# Designing a nanobody against Tsa1p

Our target is Tsa1p from Glomeraceae: MFSNNVILFKPIPKFDILYVENGLFDDFTFDKYLGKYVVLFFYDIKNNPEVFPDEIITISKNRKIFEELNVVLLAVSNDNVFTLTSLILHNHLIHYEQNPVNLNVNIDFPLLADKNNEIALYFNVWNFKNPHLYQKKVIIINPQGIIKKNFDSSIKKNIDKVIKSIREFKFTDAEDLHRREITRRNRKFDKATS

Our starting nanobody, numbered sequentially along the chain rather than by an antibody scheme: EVQLQASGGGLVQAGGSLRLSCAASRSISSFKAPGWYRQAPGKQRELVASINSNGRTIYPDSVKGRFAISRDNAENTVYLQMNSLKPEDTAVYYCNTVTRSLEAFWGQGTQVTVSS

Every structure and every effect on binding here is a computer prediction, not a measurement.

## 1. Asn52Tyr

Where Asn52Tyr is made, the nanobody's predicted affinity slips. In the starting design, this CDR2 asparagine rests against the target's Phe25 and hydrogen-bonds to its Asp26. With tyrosine, the model cannot place the binder reliably. Perhaps the ring is too bulky for a spot where a small amide fits. The starting design remains our incumbent, the best so far.

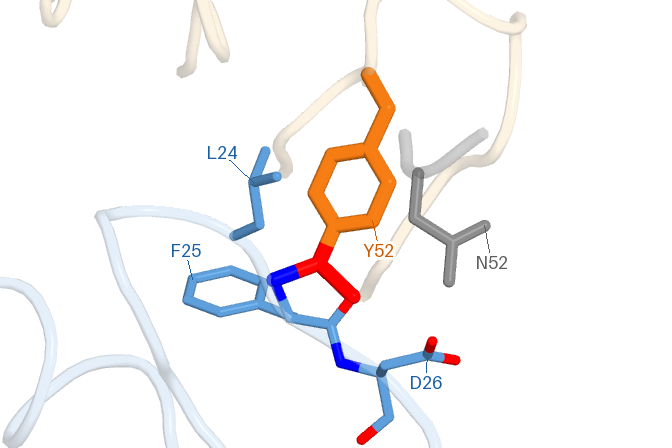
Asn52Tyr beside target Leu24, Phe25 and Asp26, with the old side chain gray, the new one orange and target residues blue. Dashes in these pictures mark polar contacts in a single prediction; only those that persist from model to model count as bonds in the text.

## 2. Leu102Ser

The Leu102Ser variant's computed binding outperforms the incumbent's. Here we are in CDR3, where leucine leans on Asn22 in a target loop. Serine keeps that contact and adds a hydrogen bond, so a small hydroxyl seems a better partner for this polar spot than a hydrocarbon. We carry Ser102 forward.

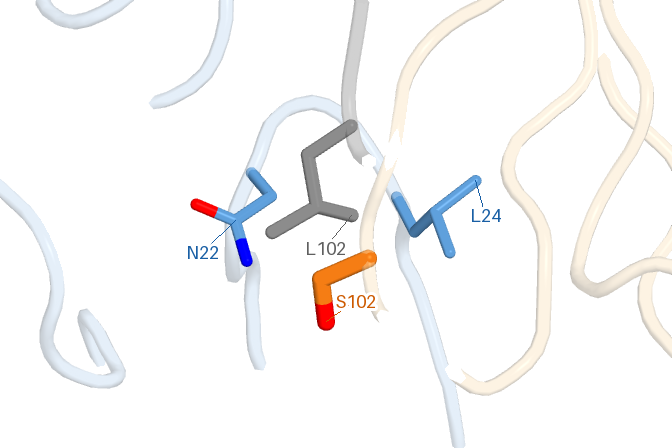
Leu102Ser with target Asn22 and Leu24.

## 3. Arg56Ile

The model says Arg56Ile greatly weakens the interface. Arg56, in CDR2, lies against the target's Asp27 and forms a salt bridge with it. Isoleucine has no charge to offer, and no dependable binding arrangement emerges. We can infer that this incumbent relies heavily on its arginine, which stays.

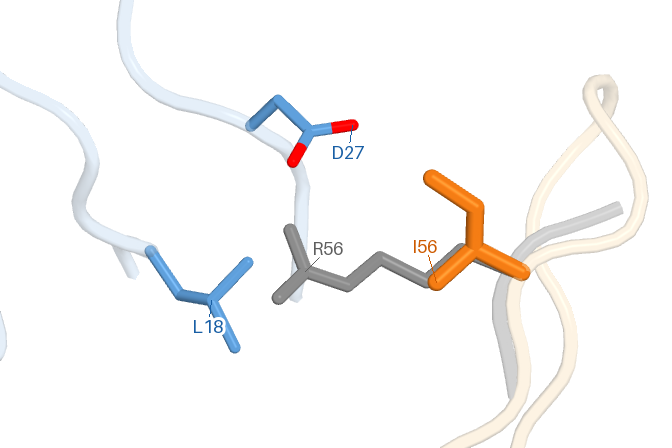
Arg56Ile near target Leu18 and Asp27, with the variant laid onto the earlier design's pose.

## 4. Ala33Gln and Asn54Lys

Ala33Gln with Asn54Lys on the target: a probable improvement. Ala33, in CDR1, simply touches the target's Leu24 and Phe25. Glutamine does that too, and its amide reaches the target backbone, hydrogen-bonding at Gly23 and Phe25. In CDR2, Asn54 only grazes the target's Asp26, whereas lysine settles against it in a salt bridge.

The binder also repositions. Its Asn52 trades a hydrogen bond to target Asp26 for one to the Phe25 backbone, and its Ser102 gives up a hydrogen bond to target Asn22. Its Arg56 now meets target Phe25, and its Gln44 meets target His95. Both replacements make chemical sense, but we cannot divide the credit. The pair joins the incumbent.

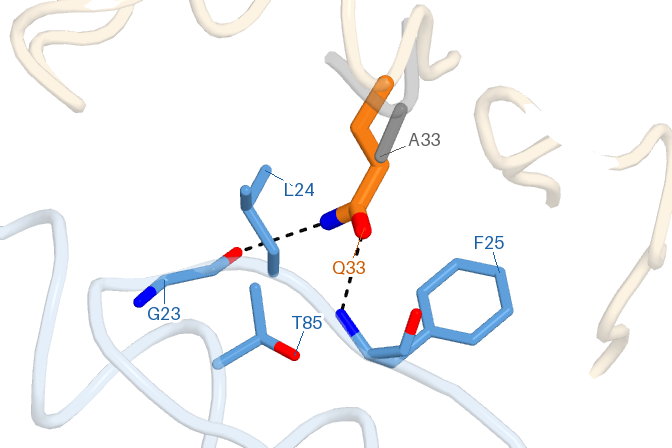
Ala33Gln with target Gly23, Leu24, Phe25 and Thr85, the old binder laid onto the new pose.

## 5. Tyr59Trp

Per the model, Tyr59Trp probably impairs recognition of the target. This CDR2 position only brushes Phe82 on a target helix, whichever ring it carries. Elsewhere, the binder's Arg56 picks up target Leu18 while its Gln44 leaves target His95. Those small changes do not clearly explain the loss. We keep tyrosine.

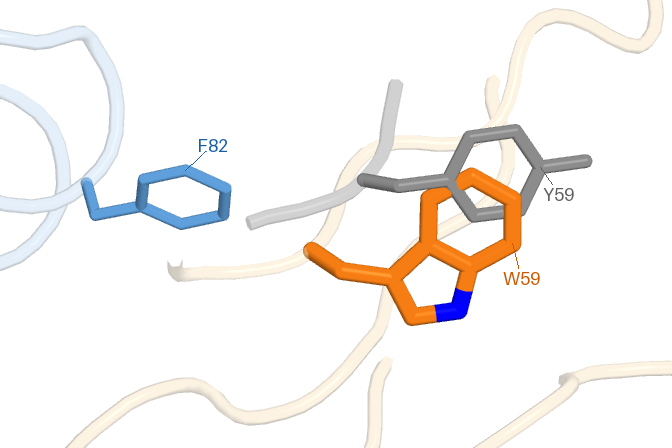
Tyr59Trp beside target Phe82.

## 6. Asn52Thr and Ser102Asp

Against the incumbent, Asn52Thr with Ser102Asp is predicted to make a much poorer binder. Asn52 touches the target's Phe25 and hydrogen-bonds to its backbone; threonine engages target Asp27 instead. Ser102 hydrogen-bonds to the backbone of target Asn22; aspartate merely skims target Leu24.

Notice how far the changes spread. The binder shifts, its Ser53 gains hydrogen bonds to target Asp26, and its Gln33 loses its hold on target Gly23 and Leu24. The new bonds apparently cannot make up for the old arrangement. Either replacement could be responsible, and we keep neither.

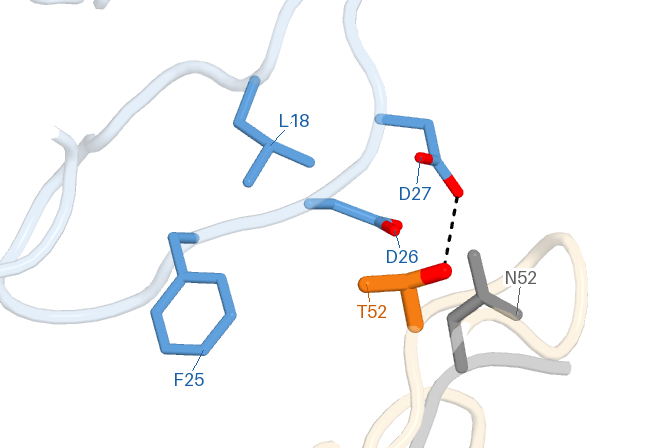
Asn52Thr with target Leu18, Phe25, Asp26 and Asp27, the old binder laid onto the new pose.

## 7. Ile58Leu and Ser102His

Where Ile58Leu and Ser102His are made together, predicted affinity falls sharply. Ile58, in CDR2, sits against a hydrophobic patch formed by the target's Phe25, Val81 and Phe82, and leucine touches the same residues. His102 still contacts target Asn22, but lacks serine's hydrogen bond to that backbone, and its own backbone bonds to target His92. The binder moves, pulling its Val98 off target Leu89. The lost hydrogen bond may matter, though we cannot clear the leucine. The incumbent stands.

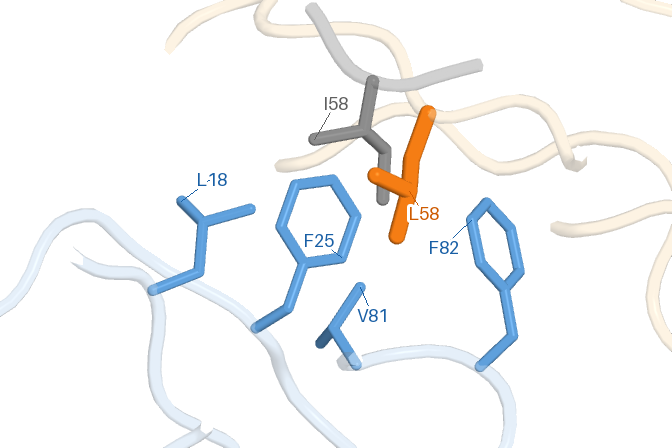
Ile58Leu among target Leu18, Phe25, Val81 and Phe82.

## 8. Gln33Phe and Tyr59Ile

The computed binding of the Gln33Phe, Tyr59Ile variant falls far short of the incumbent's. Phenylalanine retains contact with the target's Leu24, but its ring cannot make glutamine's hydrogen bonds to the Gly23 and Phe25 backbone. Ile59, like tyrosine, hardly reaches target Phe82. The binder shifts, and its Val98 again parts from target Leu89. The missing amide is the natural suspect, although the replacements are not separated here. We drop both.

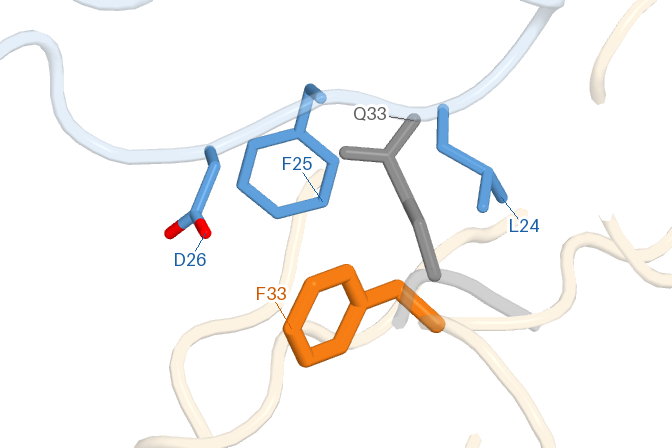
Gln33Phe with target Leu24, Phe25 and Asp26, the old binder laid onto the new pose.

## 9. Ser102Glu

The model says Ser102Glu weakens the interface. Serine nestles against the target's Asn22 and hydrogen-bonds to its backbone, while glutamate finds no lasting partner. This time the replacement stands alone. Together with the leucine, aspartate and histidine designs, it suggests that this loop prefers a small, neutral hydrogen-bond donor. Serine stays.

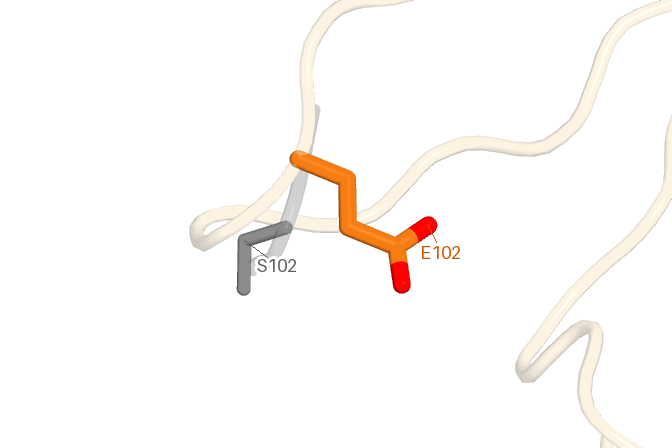
Ser102Glu, with the old binder laid onto the new pose and no target residue close enough to be drawn.

## 10. Arg56Ile

Arg56Ile on the target, now in a binder carrying Gln33 and Lys54: a probable improvement. Arginine touches the target's Phe25 and forms a salt bridge with its Asp27. Isoleucine gives up the bridge and lies against both Leu18 and Phe25 of the target, a hydrophobic surface well suited to it. Nearby, the binder's Ile58 exchanges target Val81 for Thr85.

Why does the same replacement fare so differently from design 3? Plausibly, the polar contacts from Gln33 and Lys54 now hold the binder in place, freeing position 56 for hydrophobic packing. Ile56 enters the incumbent.

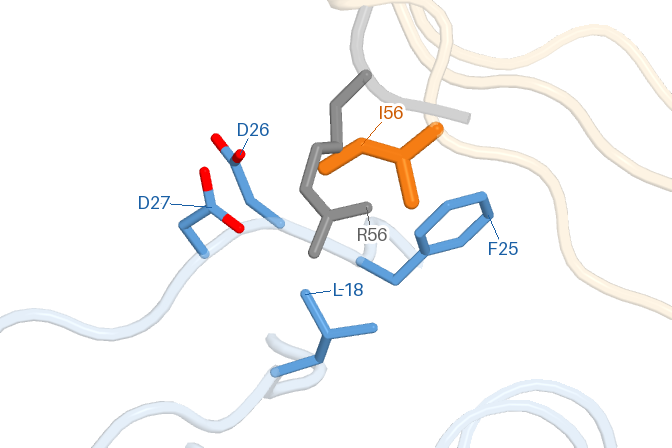
Arg56Ile with target Leu18, Phe25, Asp26 and Asp27.

## 11. Ser50Leu and Lys54His

Per the model, Ser50Leu with Lys54His probably leaves recognition of the target intact. In CDR2, Ser50 touches the target's Phe25, and leucine extends that contact to Leu89. His54 makes a hydrogen bond to target Asp26 in place of lysine's salt bridge, while the binder's Ile56 loses target Leu18. Gains and losses may cancel, or each may be minor. We stay with the incumbent.

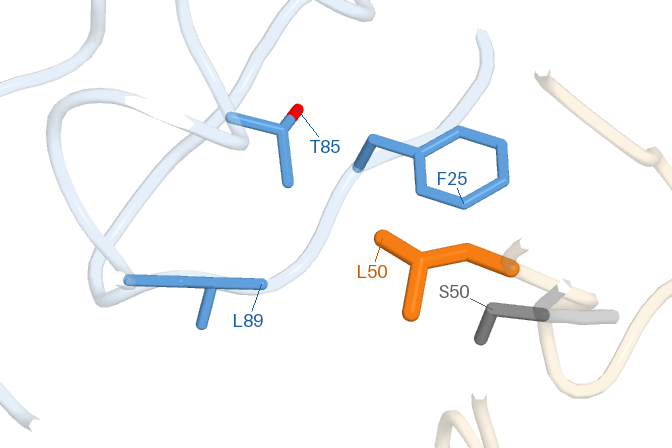
Ser50Leu with target Phe25, Thr85 and Leu89.

## 12. Val98Ile

Against the incumbent, Val98Ile is predicted to leave binding about unchanged. This CDR3 valine bridges the target's Leu24 and Leu89. Isoleucine keeps Leu89 and touches target Gly23 instead of Leu24. Either branched hydrophobic side chain seems to serve, so valine remains.

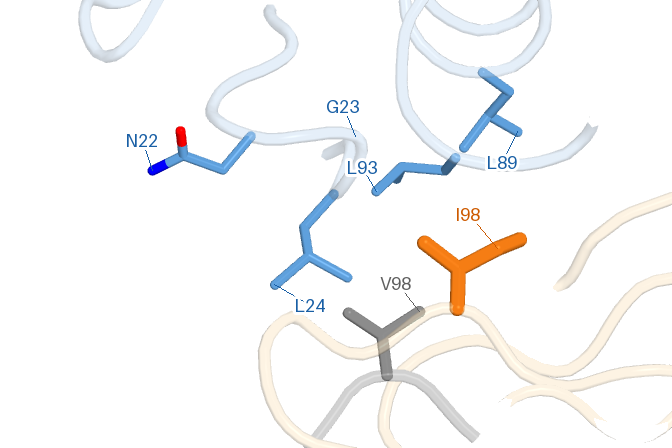
Val98Ile with target Asn22, Gly23, Leu24, Leu89 and Leu93.

## 13. Val98Ile and Ser101Arg

Where Val98Ile is paired with Ser101Arg, predicted affinity is preserved. This time Ile98 touches the target's Leu24 and lets go of Leu89. Position 101, also in CDR3, has no persistent target contact as either serine or arginine. Since Val98Ile alone is neutral, the added charge appears to contribute little. Neither replacement is adopted.

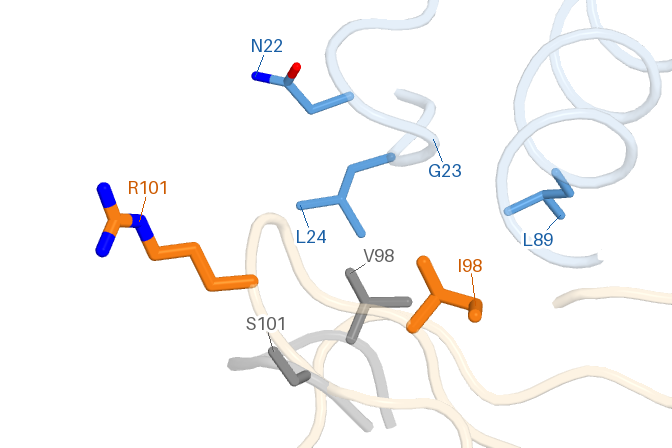
Val98Ile and Ser101Arg with target Asn22, Gly23, Leu24 and Leu89.

## 14. Ile58Trp

The Ile58Trp variant's modelled binding underperforms the incumbent's by a wide margin. Isoleucine fits against the target's Phe25, Phe82 and Thr85. Tryptophan leaves Thr85 and spreads across target Leu18, Phe25, Asn80, Val81 and Phe82. That sounds attractive, but look at the neighbors: the binder shifts, its Ile56 loses target Leu18, and its framework Pro60 loses target Phe82. The large ring probably disrupts a close fit, however much surface it touches. We keep isoleucine.

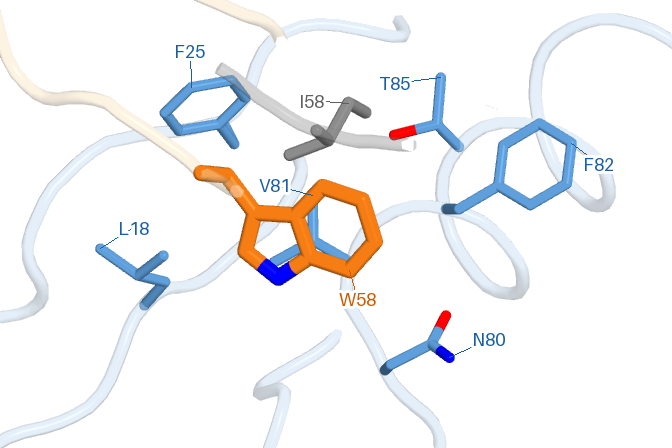
Ile58Trp among target Leu18, Phe25, Asn80, Val81, Phe82 and Thr85.

## 15. Lys32Ile and Ser50Leu

The model says Lys32Ile with Ser50Leu leaves the interface about as strong as before. In CDR1, isoleucine rests on the target's Leu24 just as lysine does, suggesting that the charge is dispensable. Leu50, like serine, touches target Phe25. As in design 11, the binder's Ile58 gains target Val81 while its Ile56 loses target Leu18. Extra hydrophobic bulk brings no net benefit, and the incumbent holds.

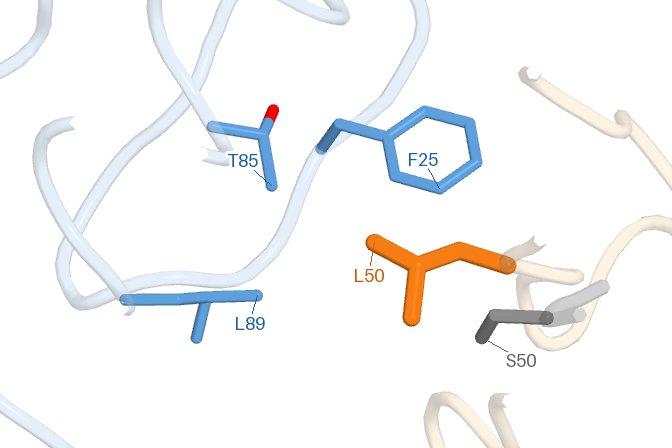
Ser50Leu with target Phe25, Thr85 and Leu89.

## 16. Ile51Pro and Asn52Pro

Ile51Pro with Asn52Pro on the target: a probable severe impairment. Ile51 has only glancing contact with the target's Phe25, but Asn52 lies against it and hydrogen-bonds to its backbone. With the prolines, the model finds no convincing placement for the binder. Proline restricts the backbone and cannot donate a hydrogen bond, so the pair may distort CDR2 as well as remove the amide. We discard both.

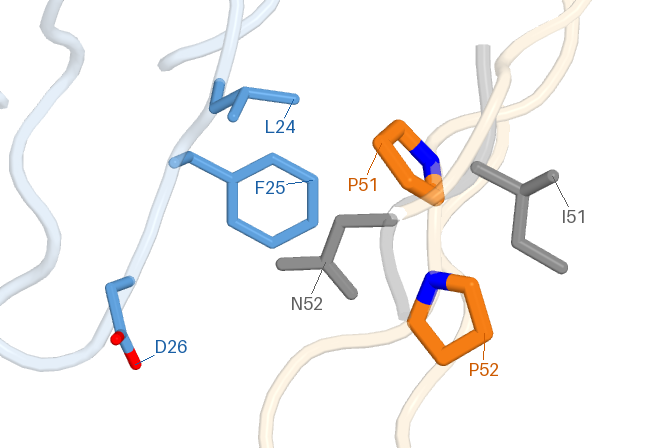
Asn52Pro and Ile51Pro beside target Leu24, Phe25 and Asp26.

## 17. Gln33Ala

Per the model, Gln33Ala probably impairs recognition of the target severely. Returning to alanine removes the amide that bonds to the target backbone at Gly23 and Phe25, and the binder no longer settles into a trustworthy position. This isolates Gln33 as crucial to the incumbent, even with Lys54 present. It also echoes design 3, the other combination of Ala33 with Ile56. Glutamine stays.

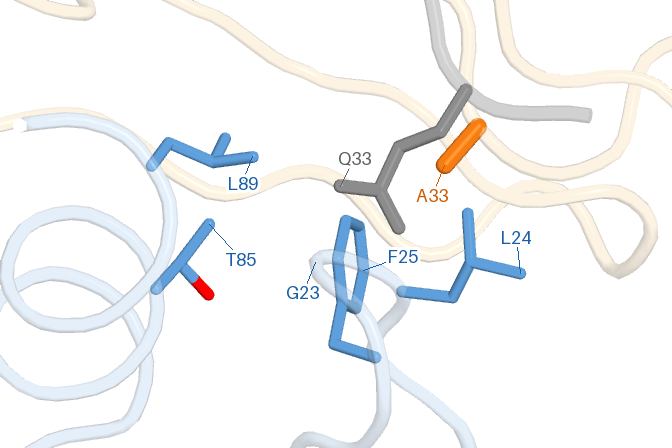
Gln33Ala with target Gly23, Leu24, Phe25, Thr85 and Leu89.

## 18. Ile56Leu and Tyr59Leu

Against the incumbent, Ile56Leu with Tyr59Leu is predicted to make a poorer binder. Isoleucine sits firmly on the target's Leu18 and Phe25, whereas leucine only brushes them and Asp27. Leu59 stays at the fringe of target Phe82, and the binder's Val98 loses target Leu89. Isoleucine's branching may fit better, but every design that replaces Tyr59 also loses ground, so we cannot assign the blame. We keep neither replacement.

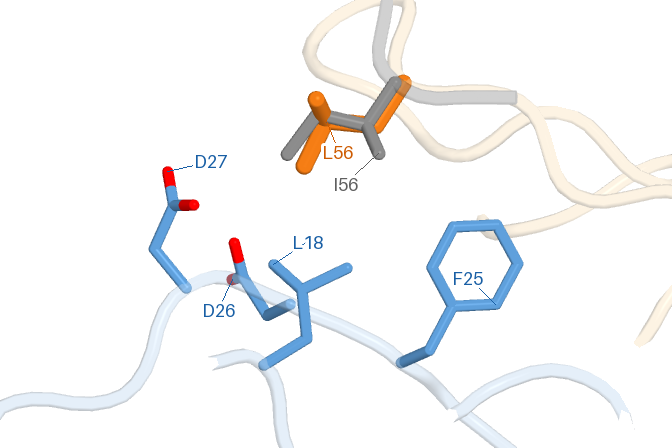
Ile56Leu with target Leu18, Phe25, Asp26 and Asp27.

## What this target wants

Our best design is design 10, carrying Ala33Gln, Asn54Lys, Arg56Ile and Leu102Ser. It is predicted to bind far better than the starting nanobody, and the model is confident in its interface.

Here is its sequence: EVQLQASGGGLVQAGGSLRLSCAASRSISSFKQPGWYRQAPGKQRELVASINSKGITIYPDSVKGRFAISRDNAENTVYLQMNSLKPEDTAVYYCNTVTRSSEAFWGQGTQVTVSS

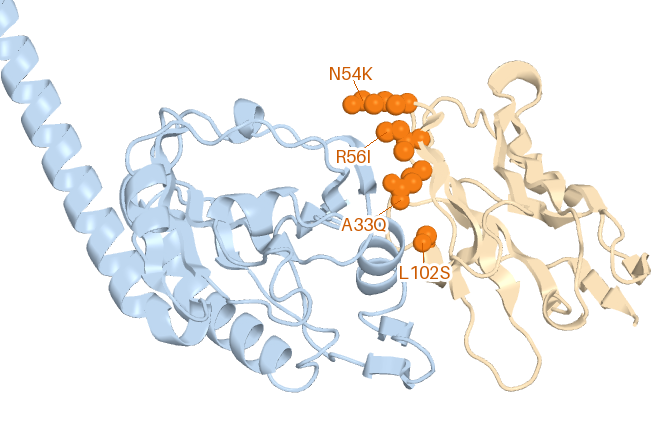
The whole final complex, with the target pale blue, the binder pale orange and side chains that differ from the start as orange spheres.

The predictions favor a binder that grips the target's stretch from Gly23 to Asp26 with polar side chains. Gln33 has the clearest support, bonding to the backbone at Gly23 and Phe25. The binder's Asn52 also bonds to the target's Phe25 backbone, and every design replacing it fares worse. Position 54 suits a partner for target Asp26: lysine forms a salt bridge, and histidine is tolerated alongside Leu50. Serine is favored at binder position 102, although its contact with target Asn22 is not a firm feature of the final model.

Around that grip, the predictions favor medium-sized, branched hydrophobic side chains. The binder's Ile56 covers target Leu18 and Phe25, but is favored over arginine only once the polar grip is in place. Its Ile58 covers target Phe25, Phe82 and Thr85, with framework Leu47 and Pro60 also meeting Phe82. Its Val98 spans target Leu24 and Leu89, and isoleucine serves about as well there. Binder positions 32, 50 and 101 tolerate the replacements tried, without gain.

Finally, the predictions argue against large rings at binder positions 52 and 58, paired prolines at 51 and 52, acidic residues at 102, replacing Tyr59, and giving up the amide at 33.